Engineer: The target is the swarming motility protein from Gorganvirus.

Target sequence: MTIQSFRGEYRWLSNFFKCDVELWGQKFNTVENAYQSSKCDNMTDWLMMVNCNTPSEAKSKGRLISIRKDFDSIKLNIMYELLLQKFSDPYFKNKLIQTGNRLIIEGNRWGDTYWGMCNGVGDNHLGKLIMKIRTELIE

Starting minibinder sequence: MNAKTPEELIKLFEEFDKKYAGNKKKKVEEFPKFLKELTGLSTNGIIKSKEDAEDYLDEAAQILFP

Co-folded model of the target and the binder:
Amino acid sequence: MTIQSFRGEYRWLSNFFKCDVELWGQKFNTVENAYQSSKCDNMTDWLMMVNCNTPSEAKSKGRLISIRKDFDSIKLNIMYELLLQKFSDPYFKNKLIQTGNRLIIEGNRWGDTYWGMCNGVGDNHLGKLIMKIRTELIE
Amino acid sequence: MNAKTPEELIKLFEEFDKKYAGNKKKKVEEFPKFLKELTGLSTNGIIKSKEDAEDYLDEAAQILFP
Repeated sequence: MTIQSFRGEYRWLSNFFKCDVELWGQKFNTVENAYQSSKCDNMTDWLMMVNCNTPSEAKSKGRLISIRKDFDSIKLNIMYELLLQKFSDPYFKNKLIQTGNRLIIEGNRWGDTYWGMCNGVGDNHLGKLIMKIRTELIE
Repeated sequence: MNAKTPEELIKLFEEFDKKYAGNKKKKVEEFPKFLKELTGLSTNGIIKSKEDAEDYLDEAAQILFP
């Protein structure tokens, strides 16, 4: 059975779900907080972003920062490194391995067709990275 | 604020978005109050569990700040 969204019983797949990750010497409580903070091109925005307490705060304040010019070229690798940390934790690793070979899709209603899929359209890069990590954790 | 159905909840998100159209800084400043009101108000009939409520609150951030 395909996992079609990161809601309910699959909420632990969401970037908004609490986990311990680190980026550039800073600890974060969710993948989303780290990812939004990685967009900064200056120290003032960085300090504001690392002080966000929730992923919702990070998401909203992330609309106010100056985004580094090379972000599009590095964002996939940043997301991969964060997800690898999340799913290397025994709790998340065990849950991910239990999904077997099921297809994992970040289905969404907010129009994200890069990281997920909306109305059957999208590249599902988030789901693809998670499935890639699932395979790597078994090997 | 008040919502009895998922459609009414989405309408509340749209009204917030429209209220602060053209003022990105103010929209961000007011968002925490909006979330608190959603959490503190009864949405009986559309939110069946604590987990479901958390999903809708996370969706608000993603819908309103794409």

Analyst: Every structure and effect on binding discussed here is computed rather than measured in an experiment.

Engineer: The first mutant changes the binder's lysine 24 to asparagine and aspartate 58 to serine. Lys24 lies against the target's Arg63 and Leu64, while Asp58 forms a salt bridge with target Arg11 and touches Phe16. What happens?

Analyst: It is predicted to bind far worse, with no reliable placement on the target. Shortening both side chains may weaken two separate patches, though their effects can't be separated. The starting design remains the template, the best design so far, on which each mutant is built.

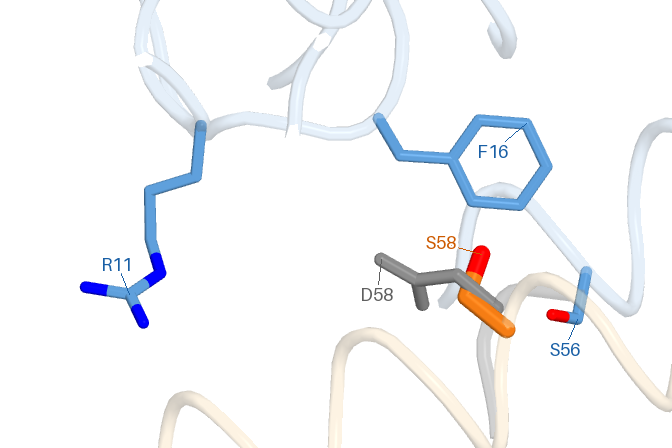
Aspartate 58 to serine, with the old side chain gray, the new one orange, and target Arg11, Phe16 and Ser56 blue. Throughout, dashed lines are the polar contacts of just the one model drawn; the text goes by what most predictions agree on, which may be fewer bonds.

Engineer: What about valine 28 to leucine with glutamate 54 to leucine? Val28, on helix 2, nestles against target Ser60, Lys61 and Leu64. Glu54, on helix 3, pairs with target Arg11.

Analyst: Predicted affinity decreases sharply, and no dependable binding mode emerges. Leucine may be too bulky at 28, and it cannot form a salt bridge at 54.

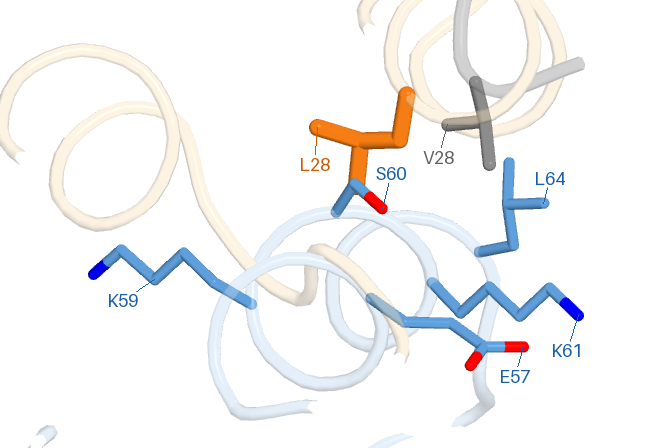
Valine 28 to leucine, overlaid on the template's pose near target Ser60, Lys61 and Leu64.

Engineer: Suppose we change valine 28 to glutamine and phenylalanine 65 to tryptophan. Phe65 sits in the binder's terminal loop, against target Lys59, Ser60 and Arg63, beside the patch Val28 covers.

Analyst: That is predicted to destabilize the complex greatly, leaving the binder's position uncertain. A longer, polar side chain and a larger ring may fit poorly against this helical stretch of the target.

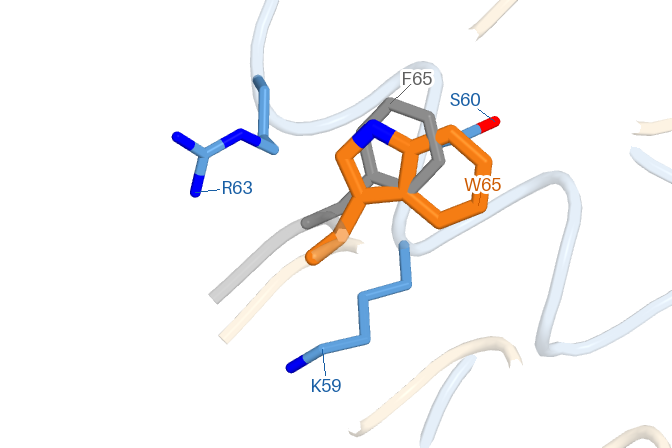
Phenylalanine 65 to tryptophan beside target Lys59, Ser60 and Arg63.

Engineer: And leucine 35 to phenylalanine with phenylalanine 65 to glutamate? Leu35, on helix 2, only grazes target Ser56, near the patch under Phe65.

Analyst: This mutant is predicted to bind much worse, and its contacts can't be assigned. Glutamate might seem a match for the target's Lys59 and Arg63, but their long hydrocarbon stems may be better served by a ring. The added bulk at 35 could also contribute.

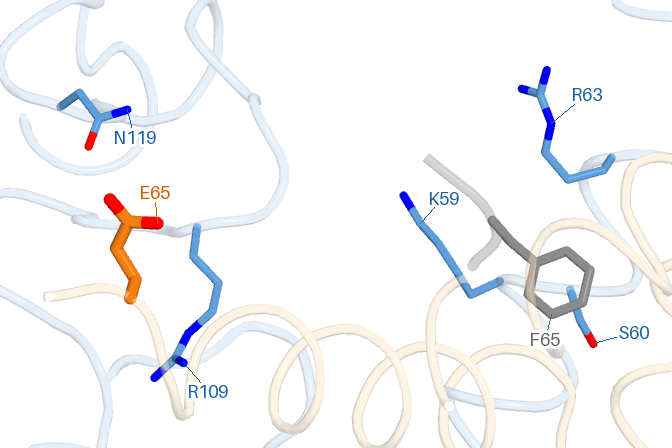
Phenylalanine 65 to glutamate, overlaid on the template's pose near target Lys59, Ser60 and Arg63.

Engineer: How does valine 28 to phenylalanine fare with glutamate 54 to leucine? That again alters the contacts around target Leu64 and Arg11.

Analyst: Predicted affinity decreases steeply, without a trustworthy docked arrangement. Crowding at 28 is plausible, although this mutant shares Leu54 with an earlier one that also fares badly.

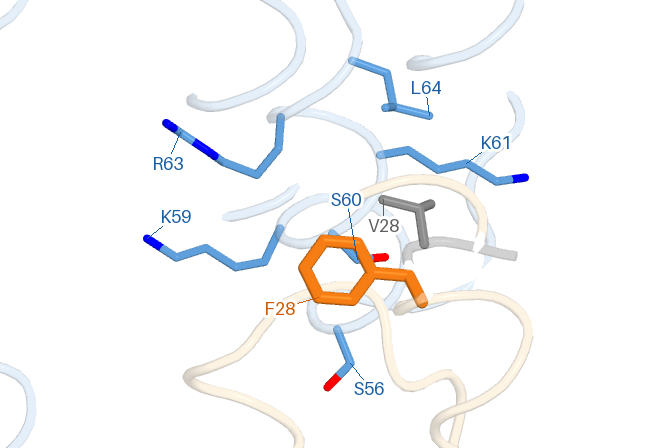
Valine 28 to phenylalanine, overlaid on the template's pose near target Ser60, Lys61 and Leu64.

Engineer: Next are isoleucine 10 to phenylalanine and glutamine 62 to asparagine. Ile10, on helix 1, just brushes target Arg109. Gln62, on helix 3, rests on target Phe16 and Trp110.

Analyst: The pair is predicted to stabilize the complex, and this mutant becomes the template. Phe10 lies against Arg109, while Asn62 keeps both aromatic neighbors and adds a hydrogen bond to target Lys59. A ring offers arginine a broad surface, which may help, but either substitution could account for the gain.

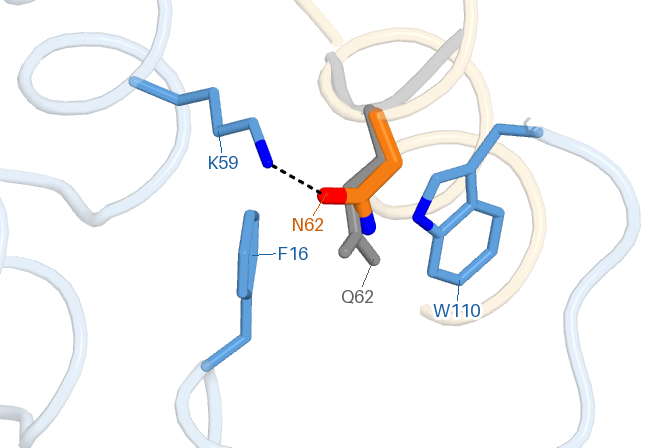
Glutamine 62 to asparagine among target Phe16, Lys59 and Trp110.

Engineer: What of isoleucine 63 to leucine with phenylalanine 65 to asparagine? Ile63, on helix 3, contacts target Arg109, and Phe65 still covers target Lys59, Ser60 and Arg63.

Analyst: It is predicted to bind far worse than the new template, with no convincing pose. Small, polar asparagine probably cannot replace the ring's surface, and leucine's different branching may also matter.

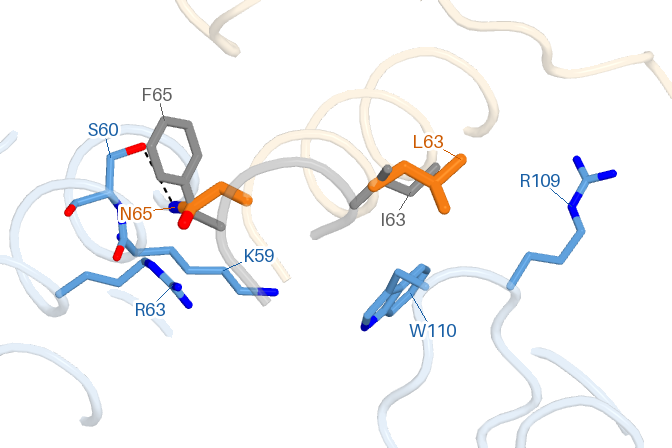
Phenylalanine 65 to asparagine and isoleucine 63 to leucine, with target Lys59, Arg63, Arg109 and Trp110.

Engineer: Now take threonine 39 to glutamate and asparagine 62 to glutamine. Thr39, on helix 2, has no lasting target contact. Asn62 touches target Phe16 and Trp110 and hydrogen bonds to Lys59.

Analyst: Predicted affinity increases, so both enter the template. The restored Gln62 keeps all those interactions, Glu39 makes no steady contact, and the binder's Glu59 loses its packing against target Arg109. These contacts don't explain the gain. Extra negative charge might suit a site rich in arginine and lysine, but neither substitution is tested alone.

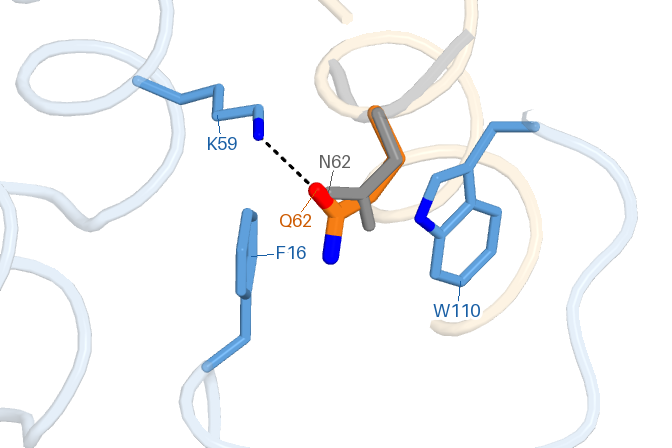
Asparagine 62 to glutamine among target Phe16, Lys59 and Trp110.

Engineer: What happens with valine 28 to leucine and alanine 61 to valine? Val28 meets target Ser60, Lys61 and Leu64, and Ala61, on helix 3, tucks against target Phe16, Ser56 and Lys59.

Analyst: Together they are predicted to destabilize the complex severely, and no clear binding mode remains. Both add bulk, suggesting that at least one of these positions has little room to spare.

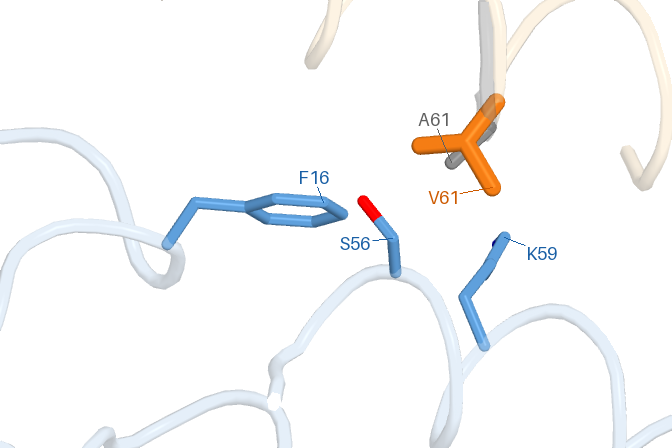
Alanine 61 to valine beside target Phe16, Ser56 and Lys59.

Engineer: Consider glutamine 62 to tryptophan with phenylalanine 65 to histidine. Gln62 links target Phe16, Trp110 and Lys59. In this template, Phe65 adds a backbone hydrogen bond to target Arg63 to its usual packing.

Analyst: The mutant is predicted to bind much worse and can't be placed reliably. Tryptophan may crowd the target's aromatic residues, while histidine offers a smaller, more polar ring than phenylalanine.

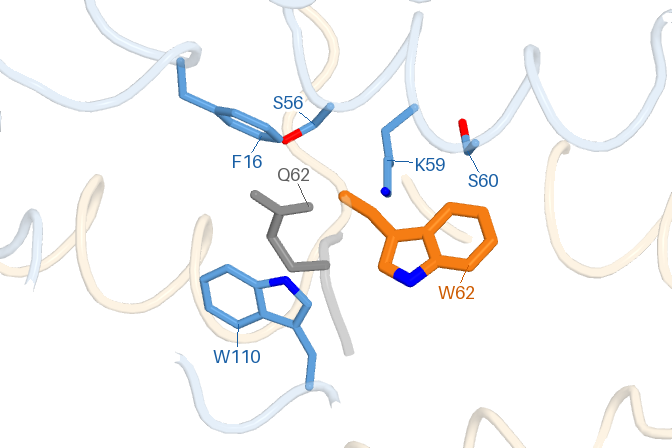
Glutamine 62 to tryptophan, overlaid on the template's pose near target Phe16, Lys59 and Trp110.

Engineer: And aspartate 55 to asparagine with phenylalanine 65 to methionine? Asp55, on helix 3, touches target Arg7, hydrogen bonds to the backbone of Gly8 and forms a salt bridge with Arg11.

Analyst: Predicted affinity decreases greatly. Met65 covers the same residues as Phe65, with a backbone hydrogen bond to target Lys59, but Asn55 only skims its former partners. The binder's Lys24, Val28 and Glu54 also lose contacts, though Gln62 gains packing against target Lys59. Losing the charge at 55 is a likely contributor, without ruling out methionine.

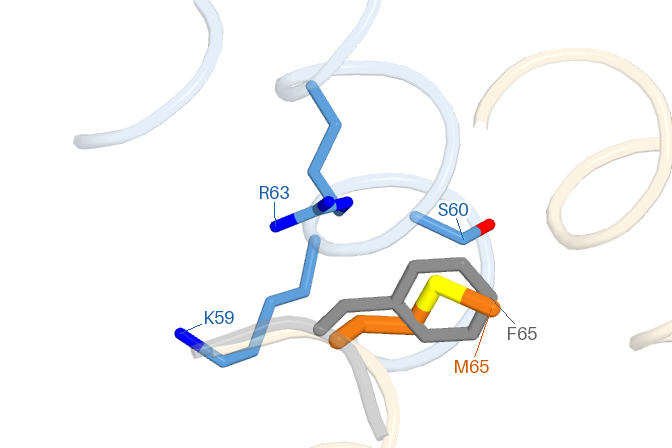
Phenylalanine 65 to methionine beside target Lys59, Ser60 and Arg63.

Engineer: What does phenylalanine 65 to glycine do alone, at that patch of target Lys59, Ser60 and Arg63?

Analyst: It is predicted to destabilize the complex drastically, leaving no credible pose. This isolates position 65. Glycine removes the ring and makes the backbone more flexible, so Phe65 probably anchors this end of the binder.

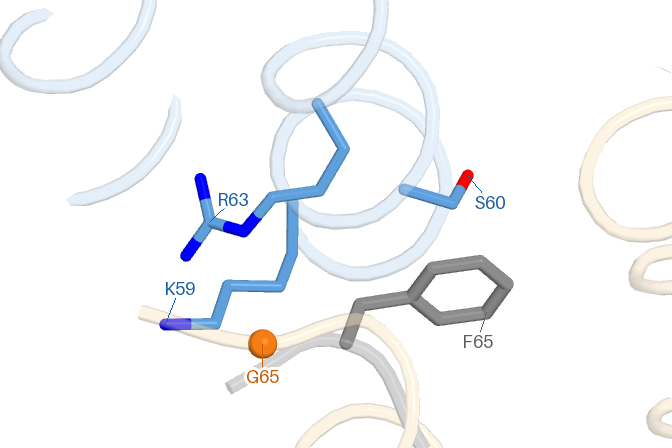
Phenylalanine 65 to glycine, overlaid on the template's pose near target Lys59, Ser60 and Arg63.

Engineer: How about phenylalanine 31 to threonine? Phe31, on helix 2, leans on target Ser60.

Analyst: That mutant is predicted to bind far worse. Thr31 makes no persistent contact, and target Lys59 loses both its packing with the binder's Ala61 and its hydrogen bond with Gln62. The large ring seems to support the neighboring interface as well as making its own contact.

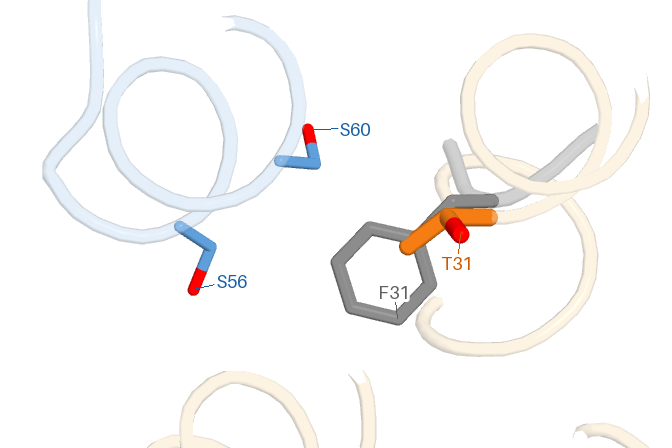
Phenylalanine 31 to threonine near target Ser56 and Ser60.

Engineer: Then phenylalanine 31 to leucine with isoleucine 63 to valine? The old residues touch target Ser60 and Arg109, respectively.

Analyst: Predicted affinity decreases, though less than with threonine. Leu31 only grazes target Ser56 and Ser60, and Val63 scarcely reaches Trp110. The binder's Ala61 and Gln62 lose the same interactions with target Lys59, despite some new packing by Glu59 and Gln62. Leucine may partly fill the ring's role, but the second substitution clouds that comparison.

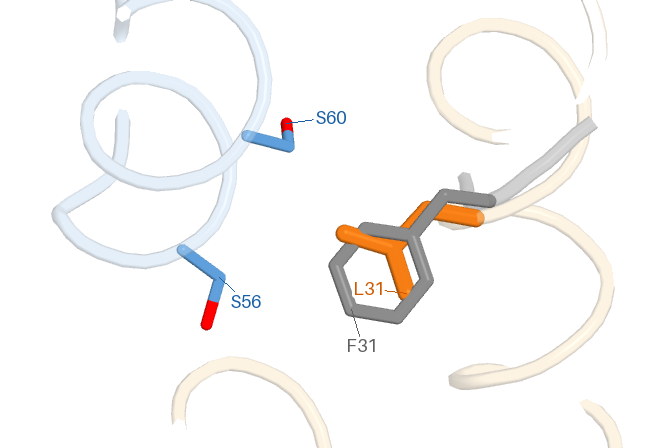
Phenylalanine 31 to leucine near target Ser56 and Ser60.

Engineer: What about glutamate 54 to aspartate? Glu54 has a salt bridge and a backbone hydrogen bond with target Arg11.

Analyst: Predicted affinity is essentially unchanged, and the template keeps Glu54. The shorter Asp54 hardly reaches Arg11, so those interactions appear dispensable, perhaps because the binder's Asp55 and Asp58 also engage that arginine.

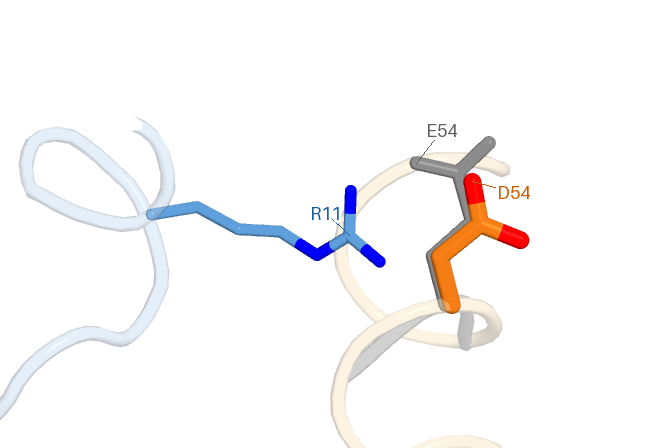
Glutamate 54 to aspartate beside target Arg11.

Engineer: Suppose we pair glutamate 59 to leucine with phenylalanine 65 to arginine. Glu59, on helix 3, forms salt bridges with target Arg7 and Arg109, while Phe65 lies over target Lys59, Ser60 and Arg63.

Analyst: This is predicted to destabilize the complex strongly, with no well-defined arrangement. Removing an acid and adding a base probably suits this positive surface poorly, and losing the ring might be enough by itself.

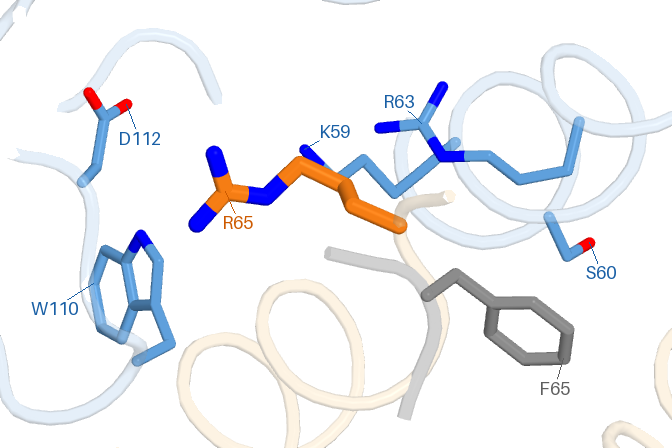
Phenylalanine 65 to arginine, overlaid on the template's pose near target Lys59, Ser60 and Arg63.

Engineer: And serine 42 to leucine? Ser42, on helix 2, has no consistent contact with the target.

Analyst: It is predicted to bind better and becomes the template. Leu42 has no steady target contact either, but the binder's Glu54 and Glu59 gain packing against target Arg11 and Arg109, respectively. The effect looks indirect: leucine favors helices more than serine does and may steady the fold.

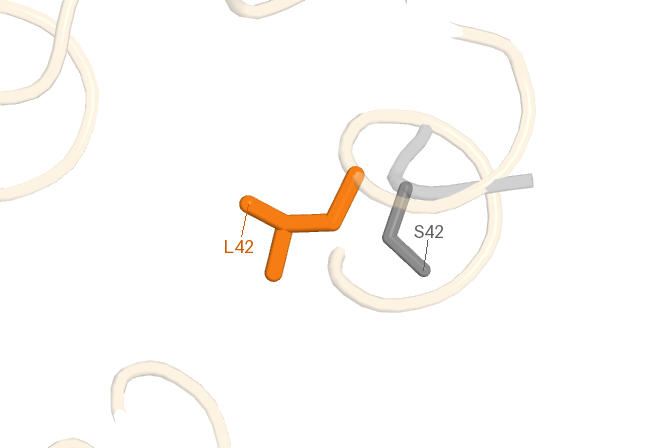
Serine 42 to leucine, with no target residue close enough to be drawn.

Engineer: What follows from glutamate 51 to aspartate with aspartate 58 to serine? Glu51, in a loop, brushes target Arg7. Asp58 pairs with target Arg11 and touches Phe16.

Analyst: Predicted affinity decreases. Asp51 has no lasting contact, and Ser58 stays against Phe16 but lacks the salt bridge. That lost charge pair is a plausible cause, consistent with the first mutant, although Ser58 never appears alone.

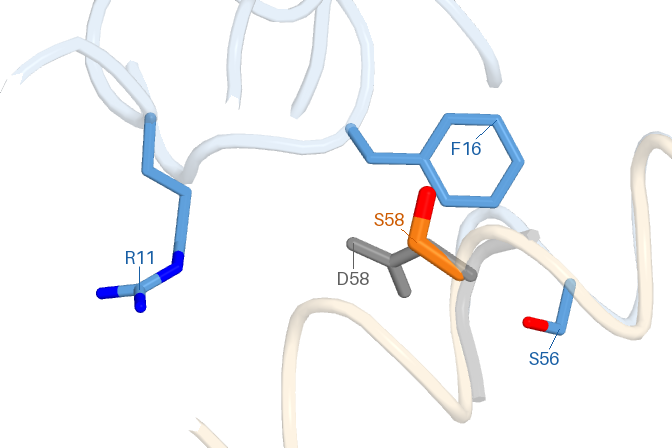
Aspartate 58 to serine near target Arg11, Phe16 and Ser56.

Engineer: How does valine 28 to leucine fare with glutamate 59 to aspartate? Val28 meets target Ser60, Lys61 and Leu64. Glu59 now lies against target Arg109 and Trp110, with a salt bridge to the arginine.

Analyst: The mutant is predicted to bind far worse, and its placement is unresolved. Leucine may again crowd position 28, while aspartate keeps the charge at 59 but may lack the reach.

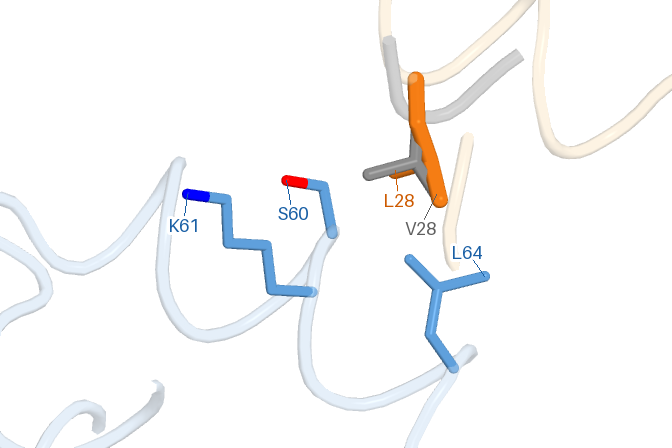
Valine 28 to leucine beside target Ser60, Lys61 and Leu64.

Engineer: Which design comes out best overall?

Analyst: The template carrying isoleucine 10 to phenylalanine, threonine 39 to glutamate and serine 42 to leucine, with position 62 back at glutamine. It is predicted to bind far better than the starting design, with a confidently modelled interface.

Final sequence: MNAKTPEELFKLFEEFDKKYAGNKKKKVEEFPKFLKELEGLLTNGIIKSKEDAEDYLDEAAQILFP

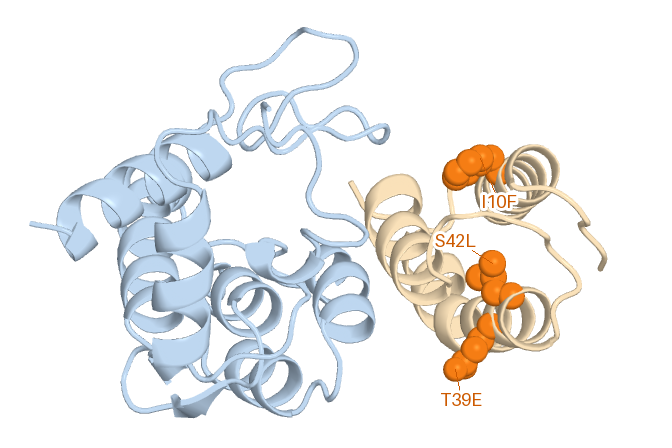
The whole final complex, with the target pale blue, the binder pale orange and the side chains that differ from the start as orange spheres.

Engineer: So what does this target want from a binder?

Analyst: The predictions favor an acidic helix 3 facing the target's arginines, with Asp55 and Asp58 at Arg11 and Glu59 at Arg109. Position 54 tolerates a shorter acid. At 62, either glutamine or asparagine can rest on target Phe16 and Trp110 while hydrogen bonding to Lys59.

They also favor phenylalanine at binder positions 31 and 65, around target Ser60, each supported by a single substitution. Paired substitutions suggest, less firmly, keeping Val28 and Ala61 compact, Lys24 long, and Phe10 and Ile63 against target Arg109. Away from the interface, Leu42 is favored, and possibly Glu39.

The changes to avoid, on these predictions, are replacing Phe31 or Phe65 and, probably, enlarging positions 28 or 61 or neutralizing the acids at 55, 58 and 59.